# Mutating a minibinder against a DUF3617 family protein

The target, a DUF3617 family protein from an Alphaproteobacteria bacterium: MQNRSAIPLSMVLLATLTASSASFAEDDFPLVGTYTENQPCKAGASDPNVSRVKITPTEIDSVFGLCTILQKKREGNTFAVHVDCKGPGGQMLGDVTFTMRDDKTVDFSDQDQTYNAVLYKCP

The starting binder, 68 residues long: MSERERRRARREFRRALREFRERVPVEELPPGERRFFEQAMERPPRSPGQRRFIIQFFEAIAEERARQ

The site combines target strands and loops. Helix 2 of the binder lies against the target's N49, F64 and Y115, and the binder loop that follows runs along target residues D112 to T114. Helix 3 covers the target's V63 and the stretch from P88 to M92.

All structures and effects described here come from computation, not experiment. Each variant is made from the template, the best design so far, and replaces it only if it fares better.

## 1. R43->L

With the template as reference, predicted affinity decreases after R43->L. In the binder's loop, R43 rests against target Q113 and hydrogen-bonds through its backbone to target T114. Leucine may suit this polar edge poorly, but the variant cannot be placed reliably, so the cause is uncertain.

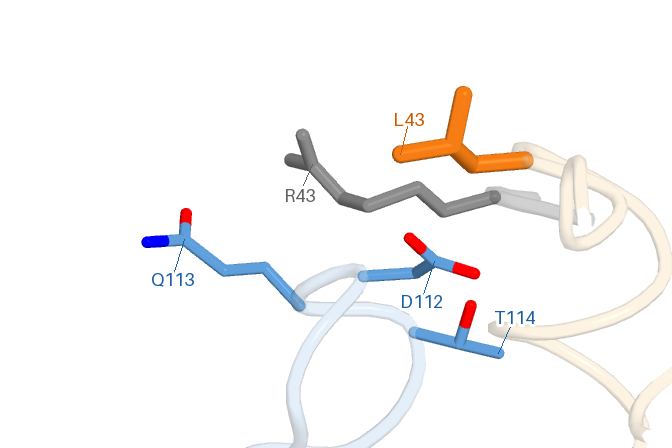
R43->L near target D112, Q113 and T114, with the old side chain gray, the new one orange and target residues blue. Here and below, any dashes link polar atoms that lie close in one sampled model; the text goes by what most predictions agree on, which may be fewer bonds.

## 2. Q50->M

Versus the template, the Q50->M variant is predicted to be the stronger binder. Both residues reach from helix 3 to target M92, and binder P45 now also touches target D112. A nonpolar side chain is probably a better partner for the target's methionine than an amide is. This variant becomes the template.

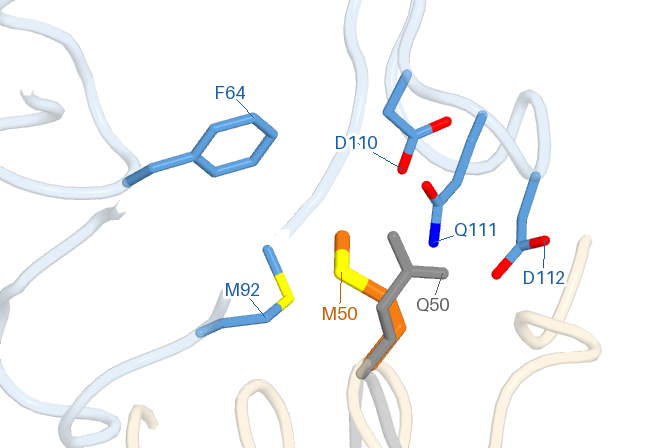
Q50->M beside target F64, M92 and D110 to D112.

## 3. A40->M and F57->L

Together, A40->M and F57->L greatly weaken predicted binding. A40 in helix 2 only grazes target T114, while F57 in helix 3 covers target V63 and P88. Methionine may crowd the first spot, or leucine may fit the second badly. Without a dependable model of the complex, neither can be singled out.

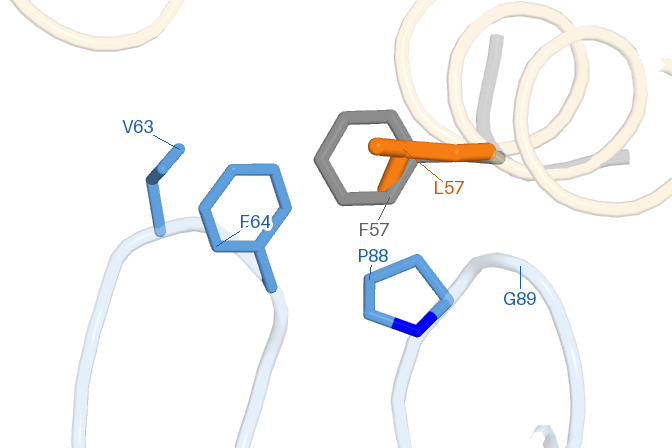
F57->L beside target V63, F64, P88 and G89.

## 4. F36->L and M50->L

With F36->L and M50->L, computed binding goes up sharply. L36 in helix 2 keeps the phenylalanine's contacts with target F64 and Y115, and L50 touches target D112 as well as M92. Binder S47 gains a hydrogen bond to target Q111, and binder F53 gains contact with target F64 and Q91.

The two compact leucines may let their neighbors settle closer to the target, although their separate shares are unknown. Both enter the template.

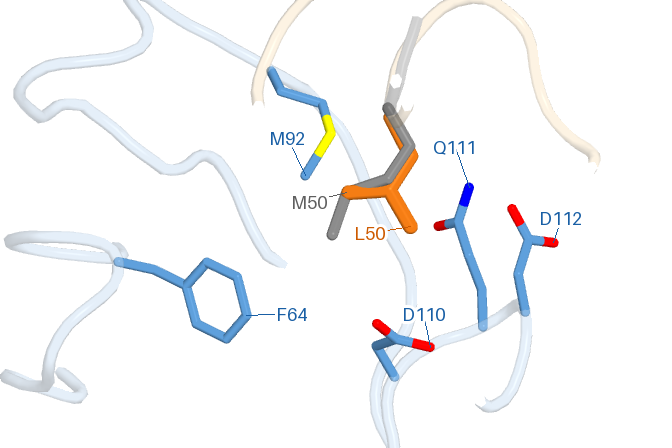
M50->L beside target F64, M92 and D110 to D112.

## 5. M1->Q

The binder with M1->Q is expected to match the template. Neither residue makes lasting contact with the target from the N-terminus. A hydrogen bond appears between binder R43 and the backbone of target T114, with no evident benefit, and M1 stays.

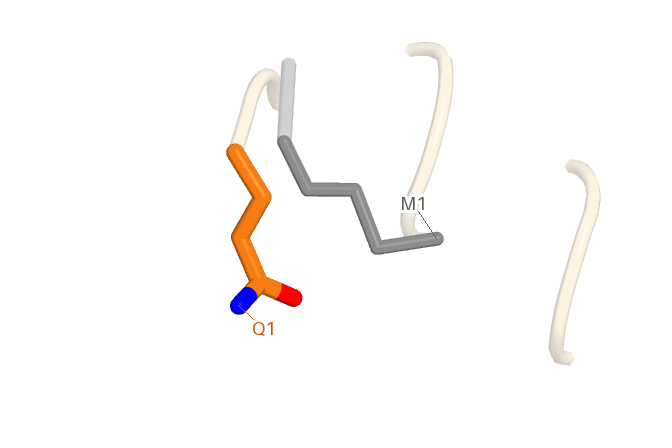
M1->Q, with no target residue near enough to be drawn.

## 6. E33->D

Predicted affinity is maintained following E33->D. Both acids in helix 2 merely brush target V63, so shortening the side chain gives up little. Binder L36 picks up a contact with that valine, but the template is unchanged.

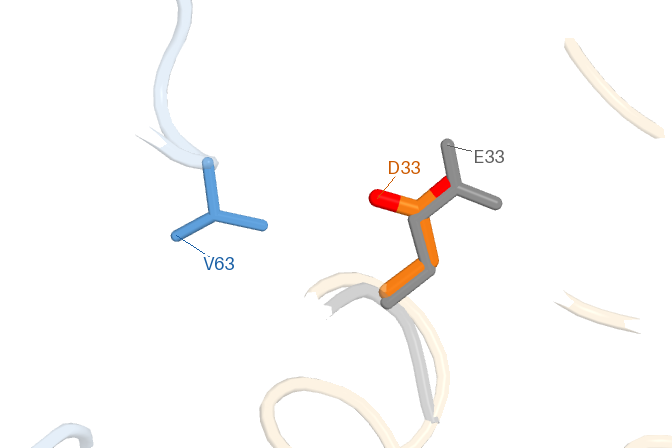
E33->D beside target V63.

## 7. L50->Q and A60->S

The variant with L50->Q and A60->S is predicted to be a much weaker binder than the template. S60 in helix 3 meets target P88 as alanine does. Q50 keeps target M92 but loses D112. In the binder's loop, S47 loses its hydrogen bonds to target Q111 and D112, and P45 leaves D112, although R43 gains contact with target Q113.

Since glutamine already trails methionine here, position 50 is the likelier cause, though serine may contribute.

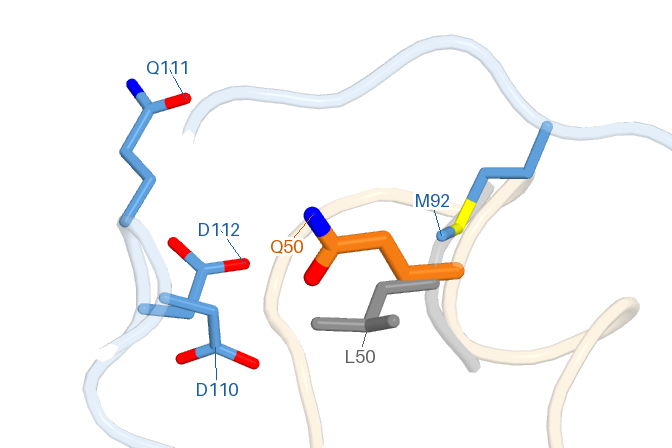
L50->Q beside target M92 and D110 to D112.

## 8. P44->I and Q56->L

P44->I with Q56->L severely weakens binding in the prediction. P44 in the loop lies just at the edge of target T114, and Q56 in helix 3 rests on target G89. Removing a proline could loosen the loop, but no trustworthy bound arrangement emerges to separate the two mutations.

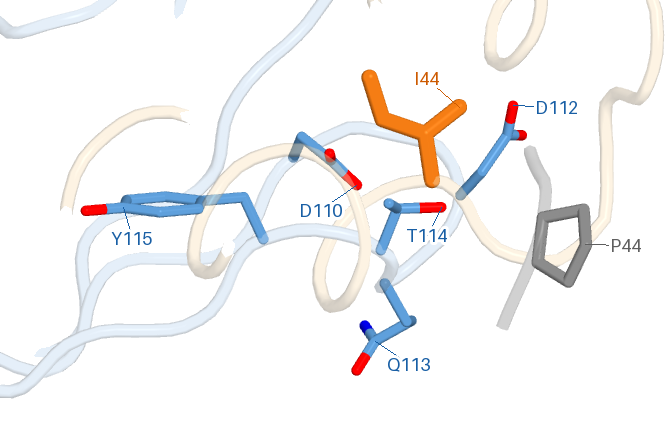
P44->I near target D110 and D112 to Y115, with the variant superimposed on the template's pose.

## 9. R35->K

With R35->K, modelled binding stays put. In helix 2, lysine preserves both the positive charge and the contact with target Y115. It adds a hydrogen bond to the backbone of target N116, while binder Q39 loses touch with Y115. These changes may offset each other, and R35 is retained.

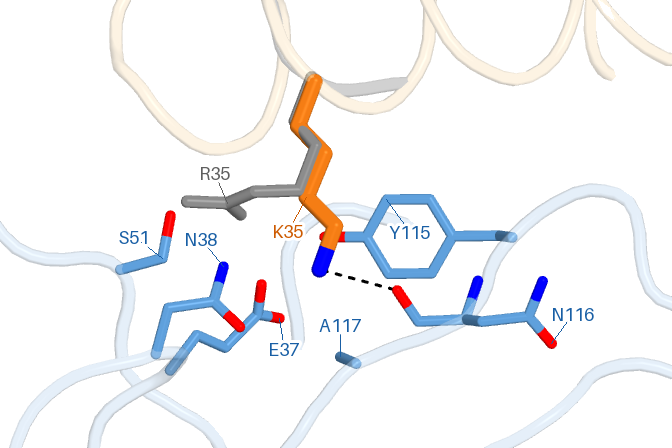
R35->K among target E37, N38, S51 and Y115 to A117.

## 10. E33->S and F57->Y

The binder with E33->S and F57->Y matches the template in predicted affinity. S33, like glutamate, scarcely reaches target V63. Y57 keeps the ring contacts with target V63 and P88 and adds a hydrogen bond to the V63 backbone. That bond may only repay the cost of taking a hydroxyl out of water. Neither mutation is kept.

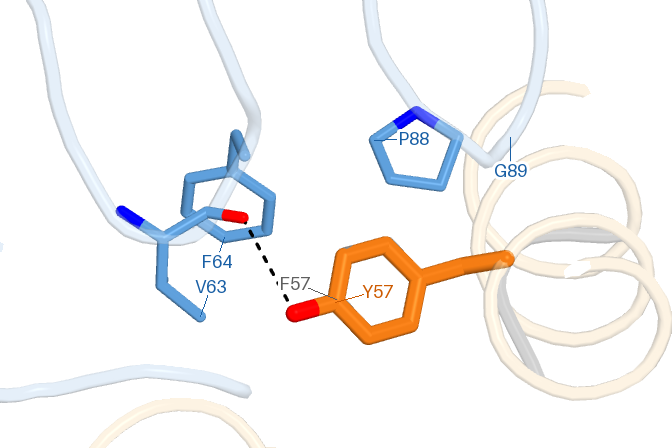
F57->Y beside target V63, F64, P88 and G89.

## 11. Q39->N

Computed affinity decreases following Q39->N. From helix 2, glutamine touches target Y115 and hydrogen-bonds to the backbone of target N116. The shorter asparagine gives up both and bonds to the backbone of target T114 instead. This may be an awkward place for the amide, and a new salt bridge from binder R46 to target D112 does not compensate.

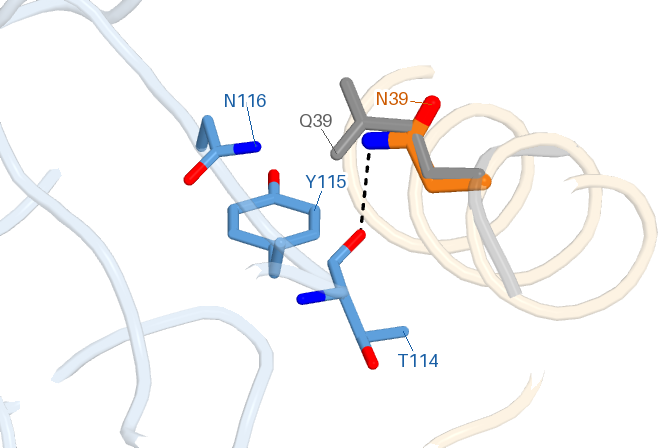
Q39->N beside target T114, Y115 and N116.

## 12. A40->Q and G49->I

Versus the template, the A40->Q and G49->I variant is predicted to be by far the weaker binder. Both new residues gain contacts: Q40 hydrogen-bonds to target T114, including its backbone, and I49 in helix 3 presses against target M92. However, binder R43 loses its backbone bond to T114, and binder P45 loses both T114 and target D112.

The added bulk appears to displace the loop. Contacts made by a mutated residue must be weighed against those its neighbors lose.

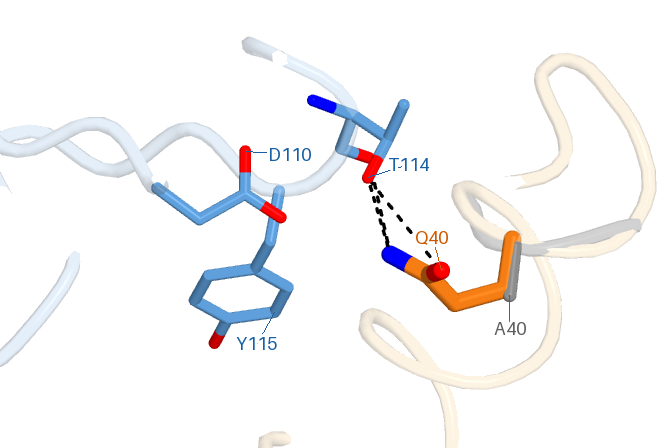
A40->Q beside target D110, T114 and Y115.

## 13. G49->E and F57->Q

G49->E with F57->Q improves predicted binding. E49, like glycine, hardly touches target M92, but glutamate generally favors a helix more. Q57 trades the ring's contacts with target V63 and P88 for a hydrogen bond to the V63 backbone.

Binder E33 and L36 now lie against V63, and binder P31 reaches target V50, while the Q39 contact with target Y115 and an S47 bond to target D112 are lost. Tyrosine also bonds to the V63 backbone without a gain, so the benefit may lie in room made for helix 2, or in a steadier helix 3. Both mutations join the template.

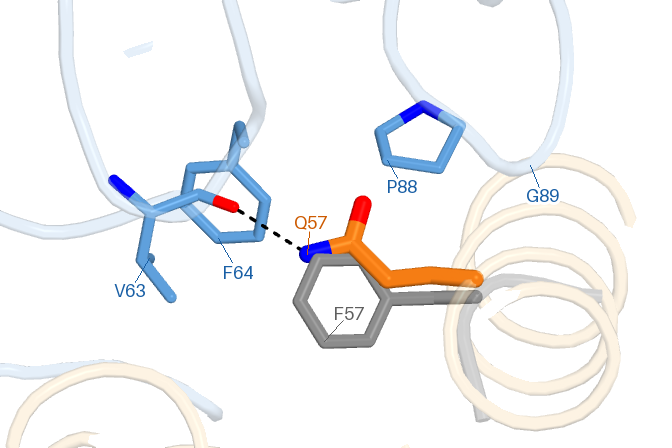
F57->Q beside target V63, F64, P88 and G89.

## 14. P45->V and F53->M

With P45->V and F53->M, expected binding goes down. V45 in the loop barely retains proline's contacts with target D112 and T114. M53 in helix 3 keeps target F64 but exchanges G90, Q91 and M92 for C85 and G94. Binder Q39 and R43 rearrange around target T114, and the links from binder Q39 to target N116 and from binder P31 to target V50 disappear.

Losing either the rigid proline or the broad aromatic face could account for the decline.

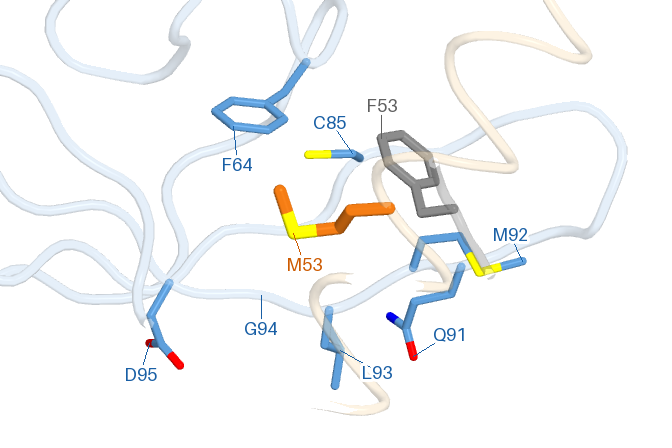
F53->M among target F64, C85 and Q91 to D95.

## 15. P45->N and I54->E

The binder with P45->N and I54->E is predicted to fall far short of the template. P45 sits against target D112 and T114, whereas I54 in helix 3 only skims T114. Asparagine could relax the loop, and glutamate could bring an unwelcome charge near the target's acidic residues. Both ideas are tentative, because the variant's position on the target is unresolved.

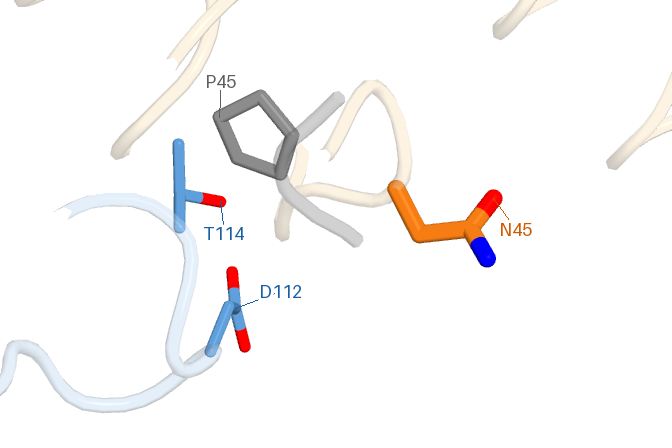
P45->N near target D112 and T114, with the variant superimposed on the template's pose.

## 16. E49->L and L50->S

Predicted affinity decreases steeply following E49->L and L50->S. Position 49 remains on the fringe of target M92. L50 fits against target M92, D110 and D112, but serine makes only glancing contacts in this region, and binder S47 loses its bond to target Q111. The small polar residue probably leaves a gap that the neighboring leucine cannot fill.

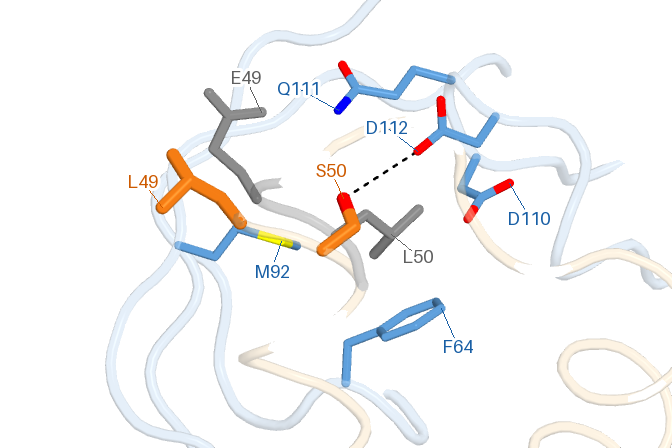
L50->S and E49->L near target F64, M92 and D110 to D112.

## 17. Q39->S

Versus the template, the Q39->S variant is predicted to be an equally good binder. Serine gives up the bond to the backbone of target N116 and just brushes target T114, while binder R43 gains a bond to the T114 backbone.

The N116 bond therefore seems dispensable. Asparagine's earlier penalty may reflect its own fit, or the Y115 contact that Q39 still makes in that older template. Q39 is retained.

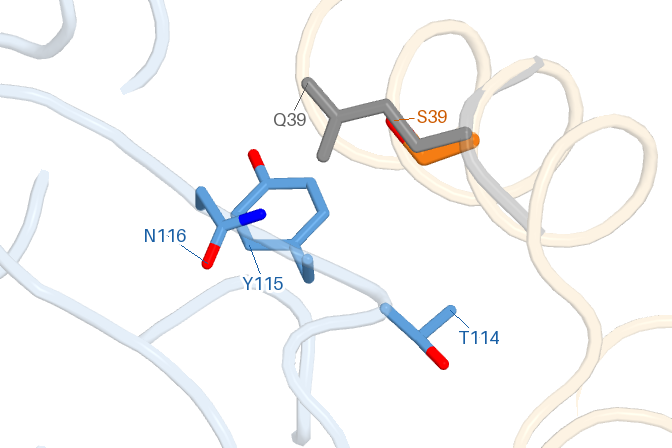
Q39->S beside target T114, Y115 and N116.

## 18. L50->N and Q56->E

L50->N with Q56->E weakens computed binding. E56 keeps the contact with target G89 but adds a charge. N50 still touches target M92 and hydrogen-bonds to target D110 and D112, while binder S47 swaps its bond to target Q111 for one to D112. The new bonds apparently do not replace leucine's nonpolar fit, although E56 may share the cost.

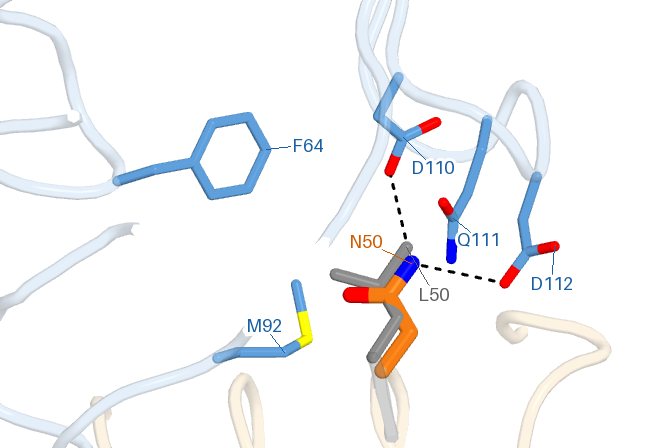
L50->N beside target F64, M92 and D110 to D112.

## The final design

The best design overall is variant 13: MSERERRRARREFRRALREFRERVPVEELPPGERRLFEQAMERPPRSPELRRFIIQQFEAIAEERARQ

It differs from the start by F36->L, G49->E, Q50->L and F57->Q. Its interface is modelled with confidence, and it is predicted to bind far better than the starting binder.

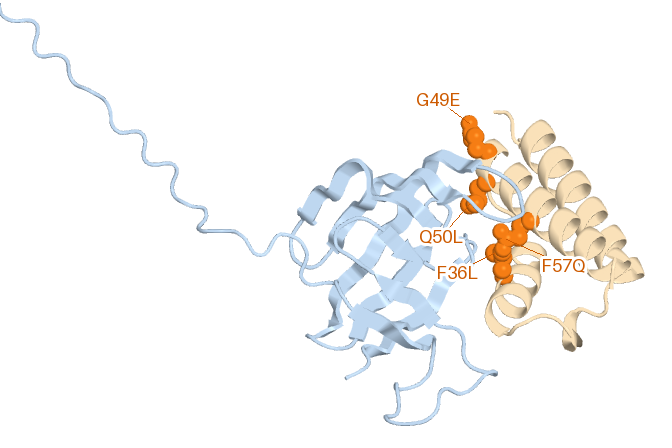
The final complex, with the target pale blue, the binder pale orange and the side chains that differ from the start as orange spheres.

## What the target wants from a binder

The predictions favor a nonpolar core. Binder position 50, against target M92, gives the clearest evidence: methionine beats glutamine, leucine belongs to the largest gain, and every variant that puts a polar residue back fares worse. The best design completes this core with L36 against target V63, F64 and Y115, and F53 across target F64 and G90 to M92.

They also favor keeping the binder's loop from R43 to S47, which follows target Q111 to T114. Replacing R43 with leucine is unfavorable, as is every variant that removes P44 or P45, though the prolines are changed only alongside other residues. Position 40 is best left small on similar paired evidence.

At position 57, glutamine bonded to the target's V63 backbone is favored in combination with E49. Positions 1, 33 and 35 tolerate the substitutions tried, and position 39 accepts serine but not asparagine. Above all, the predictions argue against gaining hydrogen bonds at the expense of the nonpolar fit at position 50 or the loop's hold on the target.